The surface that this nanobody covered on its target, a bacterial cupin type-2 domain-containing protein, consisted mostly of β-strands with a few adjoining loop residues. It combined a nonpolar patch of valine, alanine, leucine and glycine with several acidic side chains, an asparagine and a lysine.

Target sequence: MDVTNYFPGDEMNLIDLGDGIKRKVTAYSDNLMCVEVHFEEGAVGALHSHPHEQITYILSGRFEFNIGGTKKILSAGDSTYKQPNIEHGAVCLEPGVLLDIFTPSRADFL

Starting nanobody: QVQLQESGGGLVQAGGSLRLSCAASGSTISKDYVGWYRQAPGKQREFVAISWDDSTYDAGSVKGRFTISRDNAKNTVYLQMNSLEPEDTAVYYCNVKESDGRYWGQGTQVTVSA

Predicted structure:
Amino acid sequence: MDVTNYFPGDEMNLIDLGDGIKRKVTAYSDNLMCVEVHFEEGAVGALHSHPHEQITYILSGRFEFNIGGTKKILSAGDSTYKQPNIEHGAVCLEPGVLLDIFTPSRADFL
Amino acid sequence: QVQLQESGGGLVQAGGSLRLSCAASGSTISKDYVGWYRQAPGKQREFVAISWDDSTYDAGSVKGRFTISRDNAKNTVYLQMNSLEPEDTAVYYCNVKESDGRYWGQGTQVTVSA
């Protein structure tokens, strides 16, 4: 019954993760989460895996993604899909912002 | 546990060159993201260059002047710095990024005199 439907962006915190990366959870429920990830030039989302399915939409910038060992350079307007537990990472080539969408929610971001 | 030691810093005149080395021990870094950062007094740490796999990328501020390279047999990463300017004066740090963590060296001072 207590469902939050509105997440004003100025009420959500941009958290500095260090090494040129900041994160803001923009909206979520138990089963769905949207996250902005802000990258400076040369910042790295190191190779990792998790059970959550993930879509990334590139709002701005240029990135080299590595998903399951296959590399591709992507820029604003492009998207990726990551299956559960697939190893993935990214290197920021031009500063920008990614929208990461997870199912289920990343409880560790809250 | 990875340990990083930078070397090659020093005092140089503007227009000169230096080569920095970052030697890693305790673990092989050949499959890691390895980069160079710098920090001038009173400023935030700034990205300089990064190497991963067979790829490299240099910050726009140093493009064409600095070249990162890697010798995996020596577990070592280099930064060749040419056409140095006084604004390149900073402590230069080597950094290794893995899924489990990030490791920094102690830094090496580069001072470029006018």

Each design was compared with its parent, the best design up to that point. All structures and binding effects were computed and would need experiments to confirm them.

The first design combined p.Ser55Tyr in the binder's CDR2 loop with p.Ser99Leu in CDR3. Ser55 had only grazed target Glu64, and Ser99 target Ala46 and Leu47. Predicted affinity was far lower, and no reliable binding pose emerged. One or both larger side chains may have lacked room.

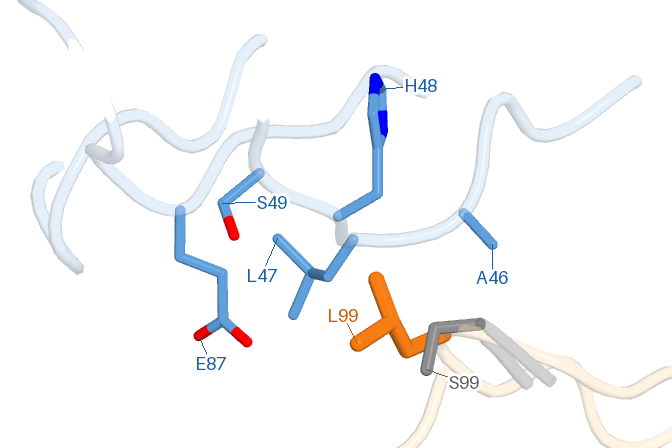
The edit p.Ser99Leu near target Ala46, Leu47 and His48, with the old side chain gray, the new one orange and target residues blue. Throughout, dashed lines are the polar contacts of just the one model drawn; the text follows the consensus of the predictions, so the two can differ.

Next came p.Tyr33Ile in CDR1 and p.Lys97Asn in CDR3. Tyr33 had rested on target Val44, Ala46 and Val91, and Lys97 on Val44. Predicted binding was essentially unchanged, so the parent stayed. Ile33 kept both valines and Asn97 reached Ala46, suggesting that the pair covered much the same patch. Elsewhere, hydrogen bonds to target Glu41 and Glu64 disappeared, while binder Tyr37 gained one to the target's Gly42 backbone.

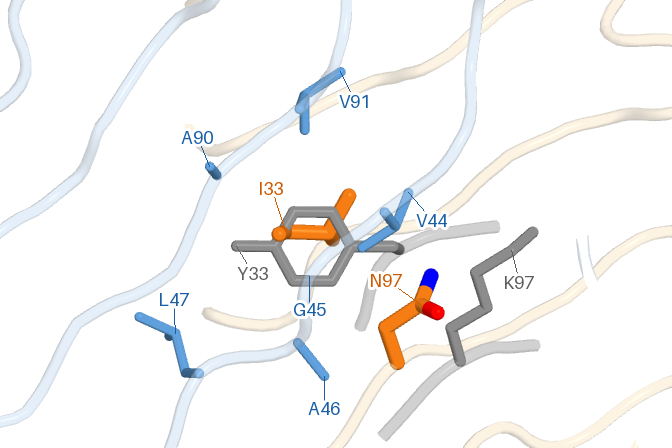
The edits p.Tyr33Ile and p.Lys97Asn beside target Val44, Ala46 and Val91.

In CDR2, p.Tyr57Asp was paired with p.Ala59Leu. Tyr57 had packed against target Glu41 and Leu93, hydrogen-bonding to the former and to the latter's backbone, while Ala59 had skimmed Glu41. Computed binding went down sharply, leaving no trustworthy pose. An aspartate would plausibly forfeit the ring's packing and repel Glu41, although the leucine may have contributed.

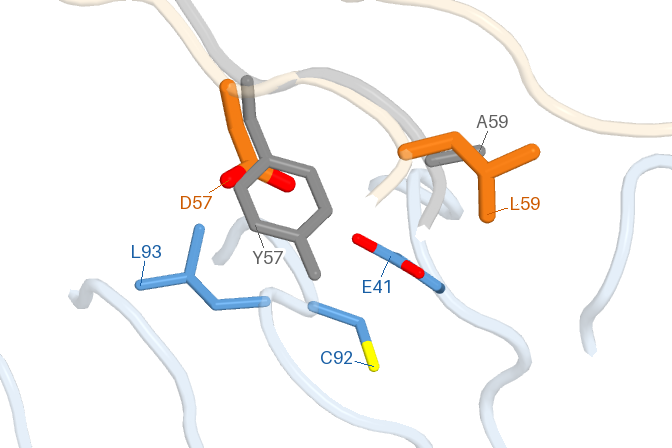
The edits p.Tyr57Asp and p.Ala59Leu near target Glu41 and Leu93.

Another design joined p.Ile50Thr in CDR2 to p.Glu98Asp in CDR3. Ile50 had lightly touched target Gly42 and Val44, as Glu98 had Ala46. The pair was predicted to be strongly deleterious, and the binder could not be placed with confidence. Such marginal contacts did not explain the loss.

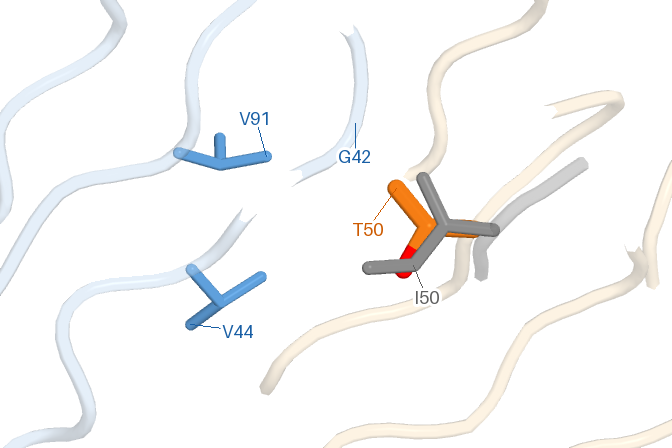
The edit p.Ile50Thr with target Gly42, Val44 and Val91.

The edits p.Trp52Tyr and p.Tyr57Phe exchanged aromatic rings in CDR2. Trp52 had lain against target Val91 and Glu64, hydrogen-bonding to the latter, while Tyr57 had held Glu41 and Leu93. The exchange was predicted to be neutral and was not kept. Tyr52 now met target Leu47 and Lys71 and hydrogen-bonded to Asn66, and Phe57 covered Glu64, Val91 and Leu93. Binder Asp54 also gained a salt bridge to Lys71, so new contacts apparently made up for the old.

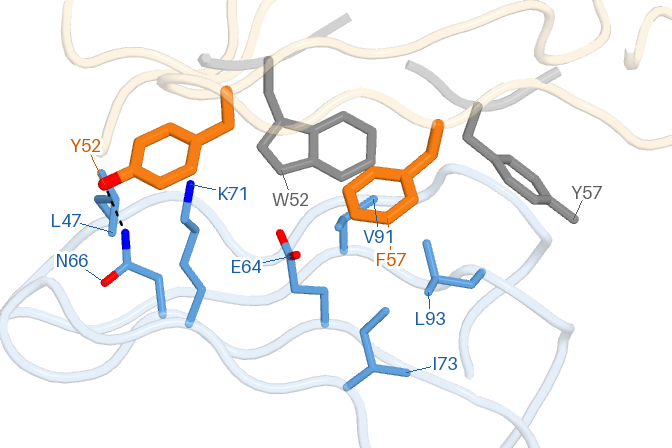
The edits p.Trp52Tyr and p.Tyr57Phe among target Glu64, Asn66, Lys71 and Leu93.

On its own, p.Trp52Glu replaced the ring that had contacted target Glu64 and Val91. Predicted binding was greatly reduced, with no dependable pose. In this parent, losing nonpolar packing and bringing a negative charge near Glu64 probably went uncompensated.

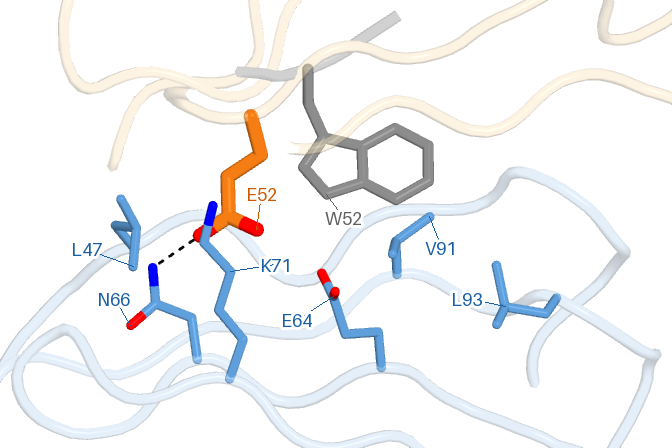
The edit p.Trp52Glu near target Glu64, Lys71 and Val91.

With p.Ser99Trp, a bulky ring replaced the CDR3 serine that had brushed target Ala46 and Leu47. Predicted affinity was about the same, and the parent was retained. Trp99 made only slight contact with Leu47, suggesting a peripheral position that tolerated bulk without profiting from it.

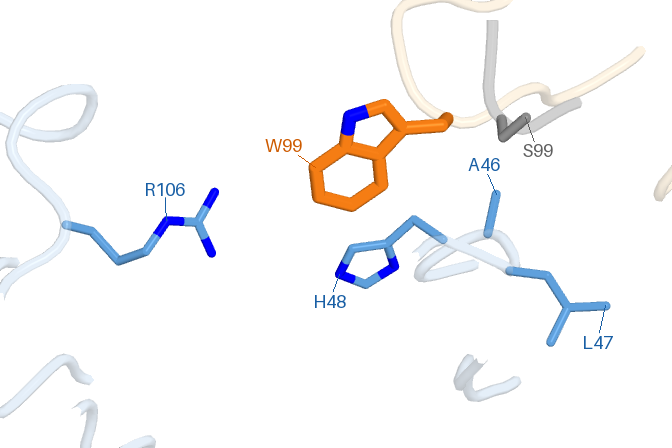
The edit p.Ser99Trp beside target Ala46, Leu47 and His48.

The edit p.Tyr33Trp was then combined with p.Ile50Thr. Tyr33 had covered target Val44, Ala46 and Val91, with Ile50 at the fringe of Gly42 and Val44. Computed binding went far down, and no convincing pose was found. Both designs containing Thr50 had now fared badly, which cast suspicion on it, but an oversized ring at position 33 could also have been responsible.

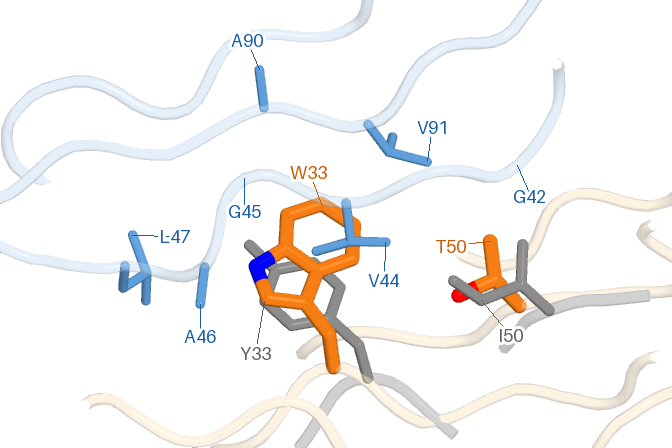
The edits p.Tyr33Trp and p.Ile50Thr with target Gly42, Val44, Ala46 and Val91.

Together, p.Tyr33Asp and p.Tyr57His replaced the tyrosine on the target's valines and the one on its Glu41 and Leu93. Predicted affinity was much lower, and the complex could not be modelled reliably. Burying aspartate against nonpolar residues is costly and was a likely cause, though neither edit was tested alone.

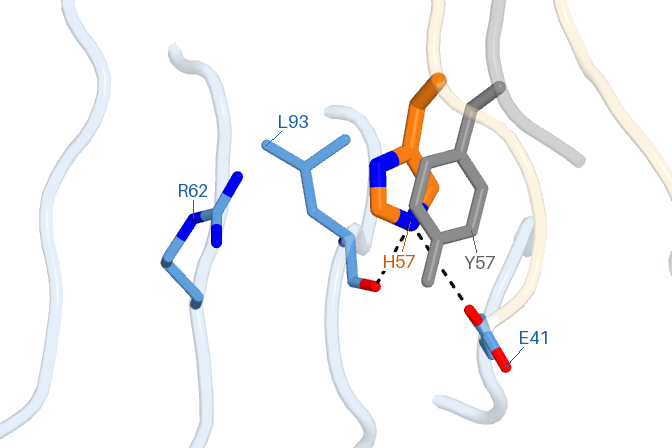
The edit p.Tyr57His near target Glu41, Arg62 and Leu93.

The single edit p.Lys97Ala shortened the CDR3 side chain that had leaned on target Val44. Predicted binding was improved, and this design became the parent. Ala97 still touched Val44, and binder Tyr33 gained packing against target Ala90. A methyl group probably suited this nonpolar spot better than a long, charged chain and may have let the tyrosine settle closer.

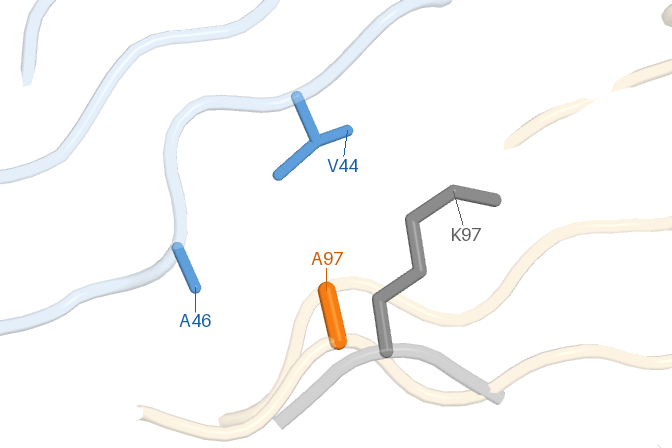
The edit p.Lys97Ala beside target Val44 and Ala46.

In that parent, p.Tyr57Glu removed the ring and hydroxyl that had engaged target Glu41 and Leu93. It was predicted to be highly deleterious and gave no credible pose. As with aspartate here, lost packing and repulsion from Glu41 were plausible reasons.

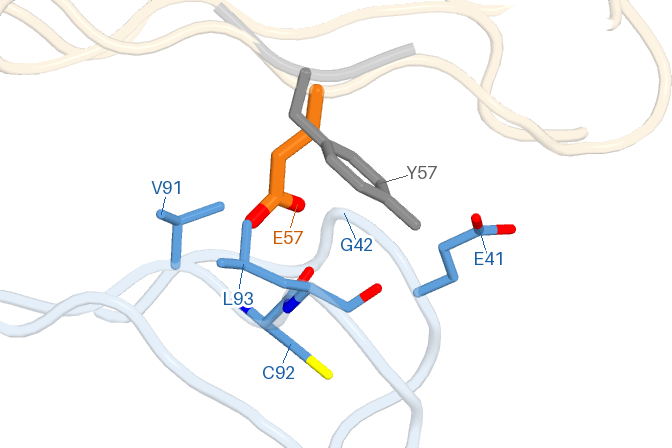
The edit p.Tyr57Glu, laid onto the parent's pose, near target Glu41 and Leu93.

Arginines entered CDR1 and CDR3 through p.Lys31Arg and p.Glu98Arg. Lys31 had scarcely reached target Leu47, and Glu98 target Ala46. Computed binding went up, and both edits were carried forward. Arg31 formed a salt bridge with target Glu87, whereas Arg98 remained at the margin of Ala46. The bridge offered the simplest explanation, but the charge reversal at position 98 could also have mattered.

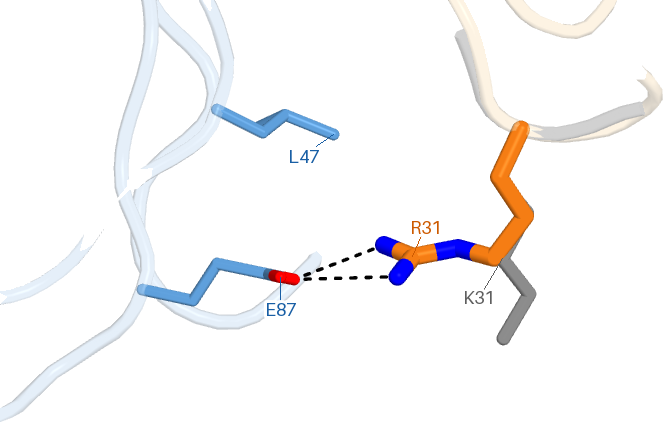
The edit p.Lys31Arg with target Leu47 and Glu87.

The following design carried p.Tyr57Leu and, in CDR3, p.Arg102Tyr. Tyr57 had held target Glu41 and Leu93, while Arg102 had made a salt bridge with target Asp19 and a hydrogen bond to the Val44 backbone. Predicted affinity hardly moved, and the parent stayed. Leu57 retained packing on Leu93, and Tyr102 lay against Asp19 and kept the backbone bond. These contacts may have sufficed despite the loss of several polar interactions.

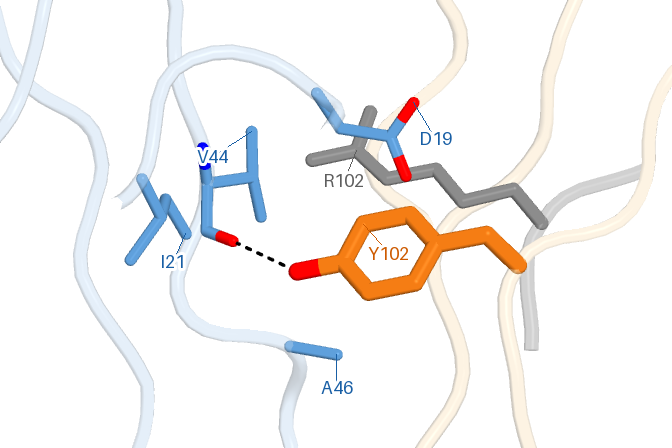
The edit p.Arg102Tyr near target Asp19, Ile21 and Val44.

The edits p.Tyr33Phe and p.Asp54Tyr came together. By now Tyr33 had packed on target Val44, Leu47, Ala90 and Val91 and hydrogen-bonded to the Ala90 backbone, while Asp54 in CDR2 had paired with target Lys71. Predicted binding was severely reduced. Phe33 still covered the patch but lacked the hydroxyl for that bond, and Tyr54 only grazed Lys71. Binder Trp52 gained other contacts but lost its hydrogen bond to target Glu64. The added packing apparently could not replace these polar links, though neither edit could be singled out.

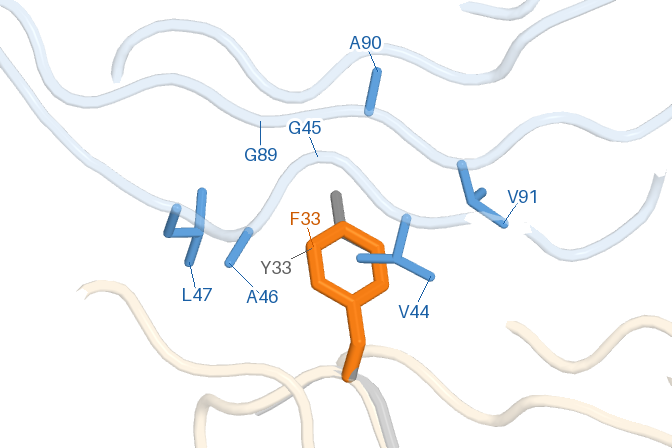
The edit p.Tyr33Phe among target Val44, Gly89, Ala90 and Val91.

In CDR2, p.Trp52Glu was next paired with p.Tyr57His. Trp52 had contacted target Glu64 and Val91, and Tyr57 target Glu41 and Leu93. The combination was predicted to be beneficial and became the parent. Glu52 formed a salt bridge and a backbone hydrogen bond with target Lys71 and hydrogen-bonded to Asn66, despite lying near the like-charged Glu64. His57 packed on Leu93 and, along with binder Ser55, hydrogen-bonded to Glu64, while binder Arg102 lost its bridge to target Asp19.

Each edit had earlier appeared in a design with far lower predicted affinity. Here histidine may have taken over tryptophan's role at Glu64, letting glutamate exploit Lys71, although the edits acquired in between could also have helped.

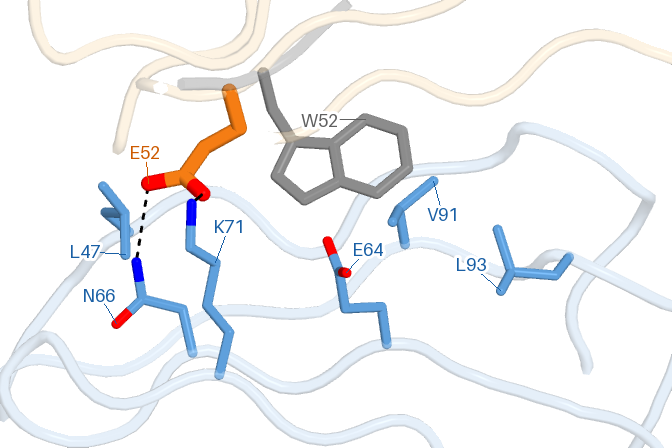
The edit p.Trp52Glu with target Glu64, Asn66 and Lys71.

The edits p.Glu52Pro and p.Asp53Gln removed CDR2 carboxylates that had each formed a salt bridge with target Lys71. Computed binding went down, and the parent was kept. Pro52 preserved the backbone bond to Lys71 and touched target Val91, while Gln53 packed on Lys71 and hydrogen-bonded to Asn66. These neutral contacts probably did not repay the lost charge pairing.

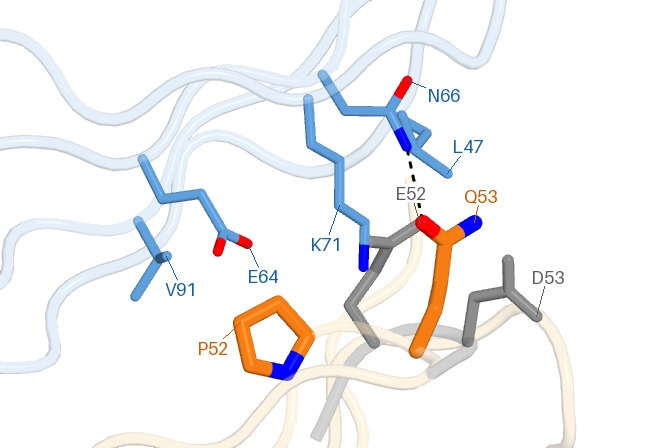
The edits p.Glu52Pro and p.Asp53Gln near target Asn66, Lys71 and Val91.

The best design overall carried p.Lys31Arg, p.Trp52Glu, p.Tyr57His, p.Lys97Ala and p.Glu98Arg. Its predicted affinity was far higher than that of the starting nanobody, and its interface was modelled with confidence.

Final nanobody: QVQLQESGGGLVQAGGSLRLSCAASGSTISRDYVGWYRQAPGKQREFVAISEDDSTHDAGSVKGRFTISRDNAKNTVYLQMNSLEPEDTAVYYCNVARSDGRYWGQGTQVTVSA

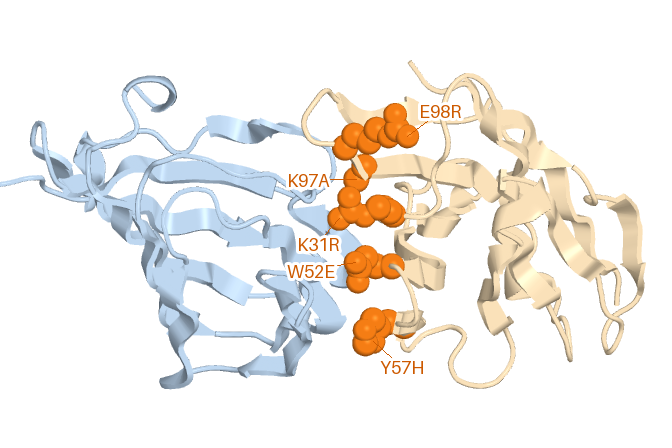
The whole final complex, with the target pale blue, the binder pale orange and side chains that differ from the start as orange spheres.

Taken together, the predictions favored a binder that covered the target's Val44 and Val91 with uncharged side chains and matched the charges around them. On the binder, Tyr33 supplied both packing and a hydrogen bond to the target's Ala90 backbone, supported by a small Ala97 and a nonpolar Ile50. Framework residues Tyr37, Phe47 and Gly60 held target Glu41 and Gly42. Acidic side chains at binder positions 52 to 54 paired with target Lys71, Arg31 reached target Glu87, and His57 combined packing on target Leu93 with a hydrogen bond to Glu64.

The predictions disfavored an acid at binder position 57, and Glu52 introduced alone into the starting sequence. With less certainty, because the edits came in pairs, they also argued against threonine at position 50, against aspartate, tryptophan or phenylalanine at position 33, and against removing the carboxylates around target Lys71.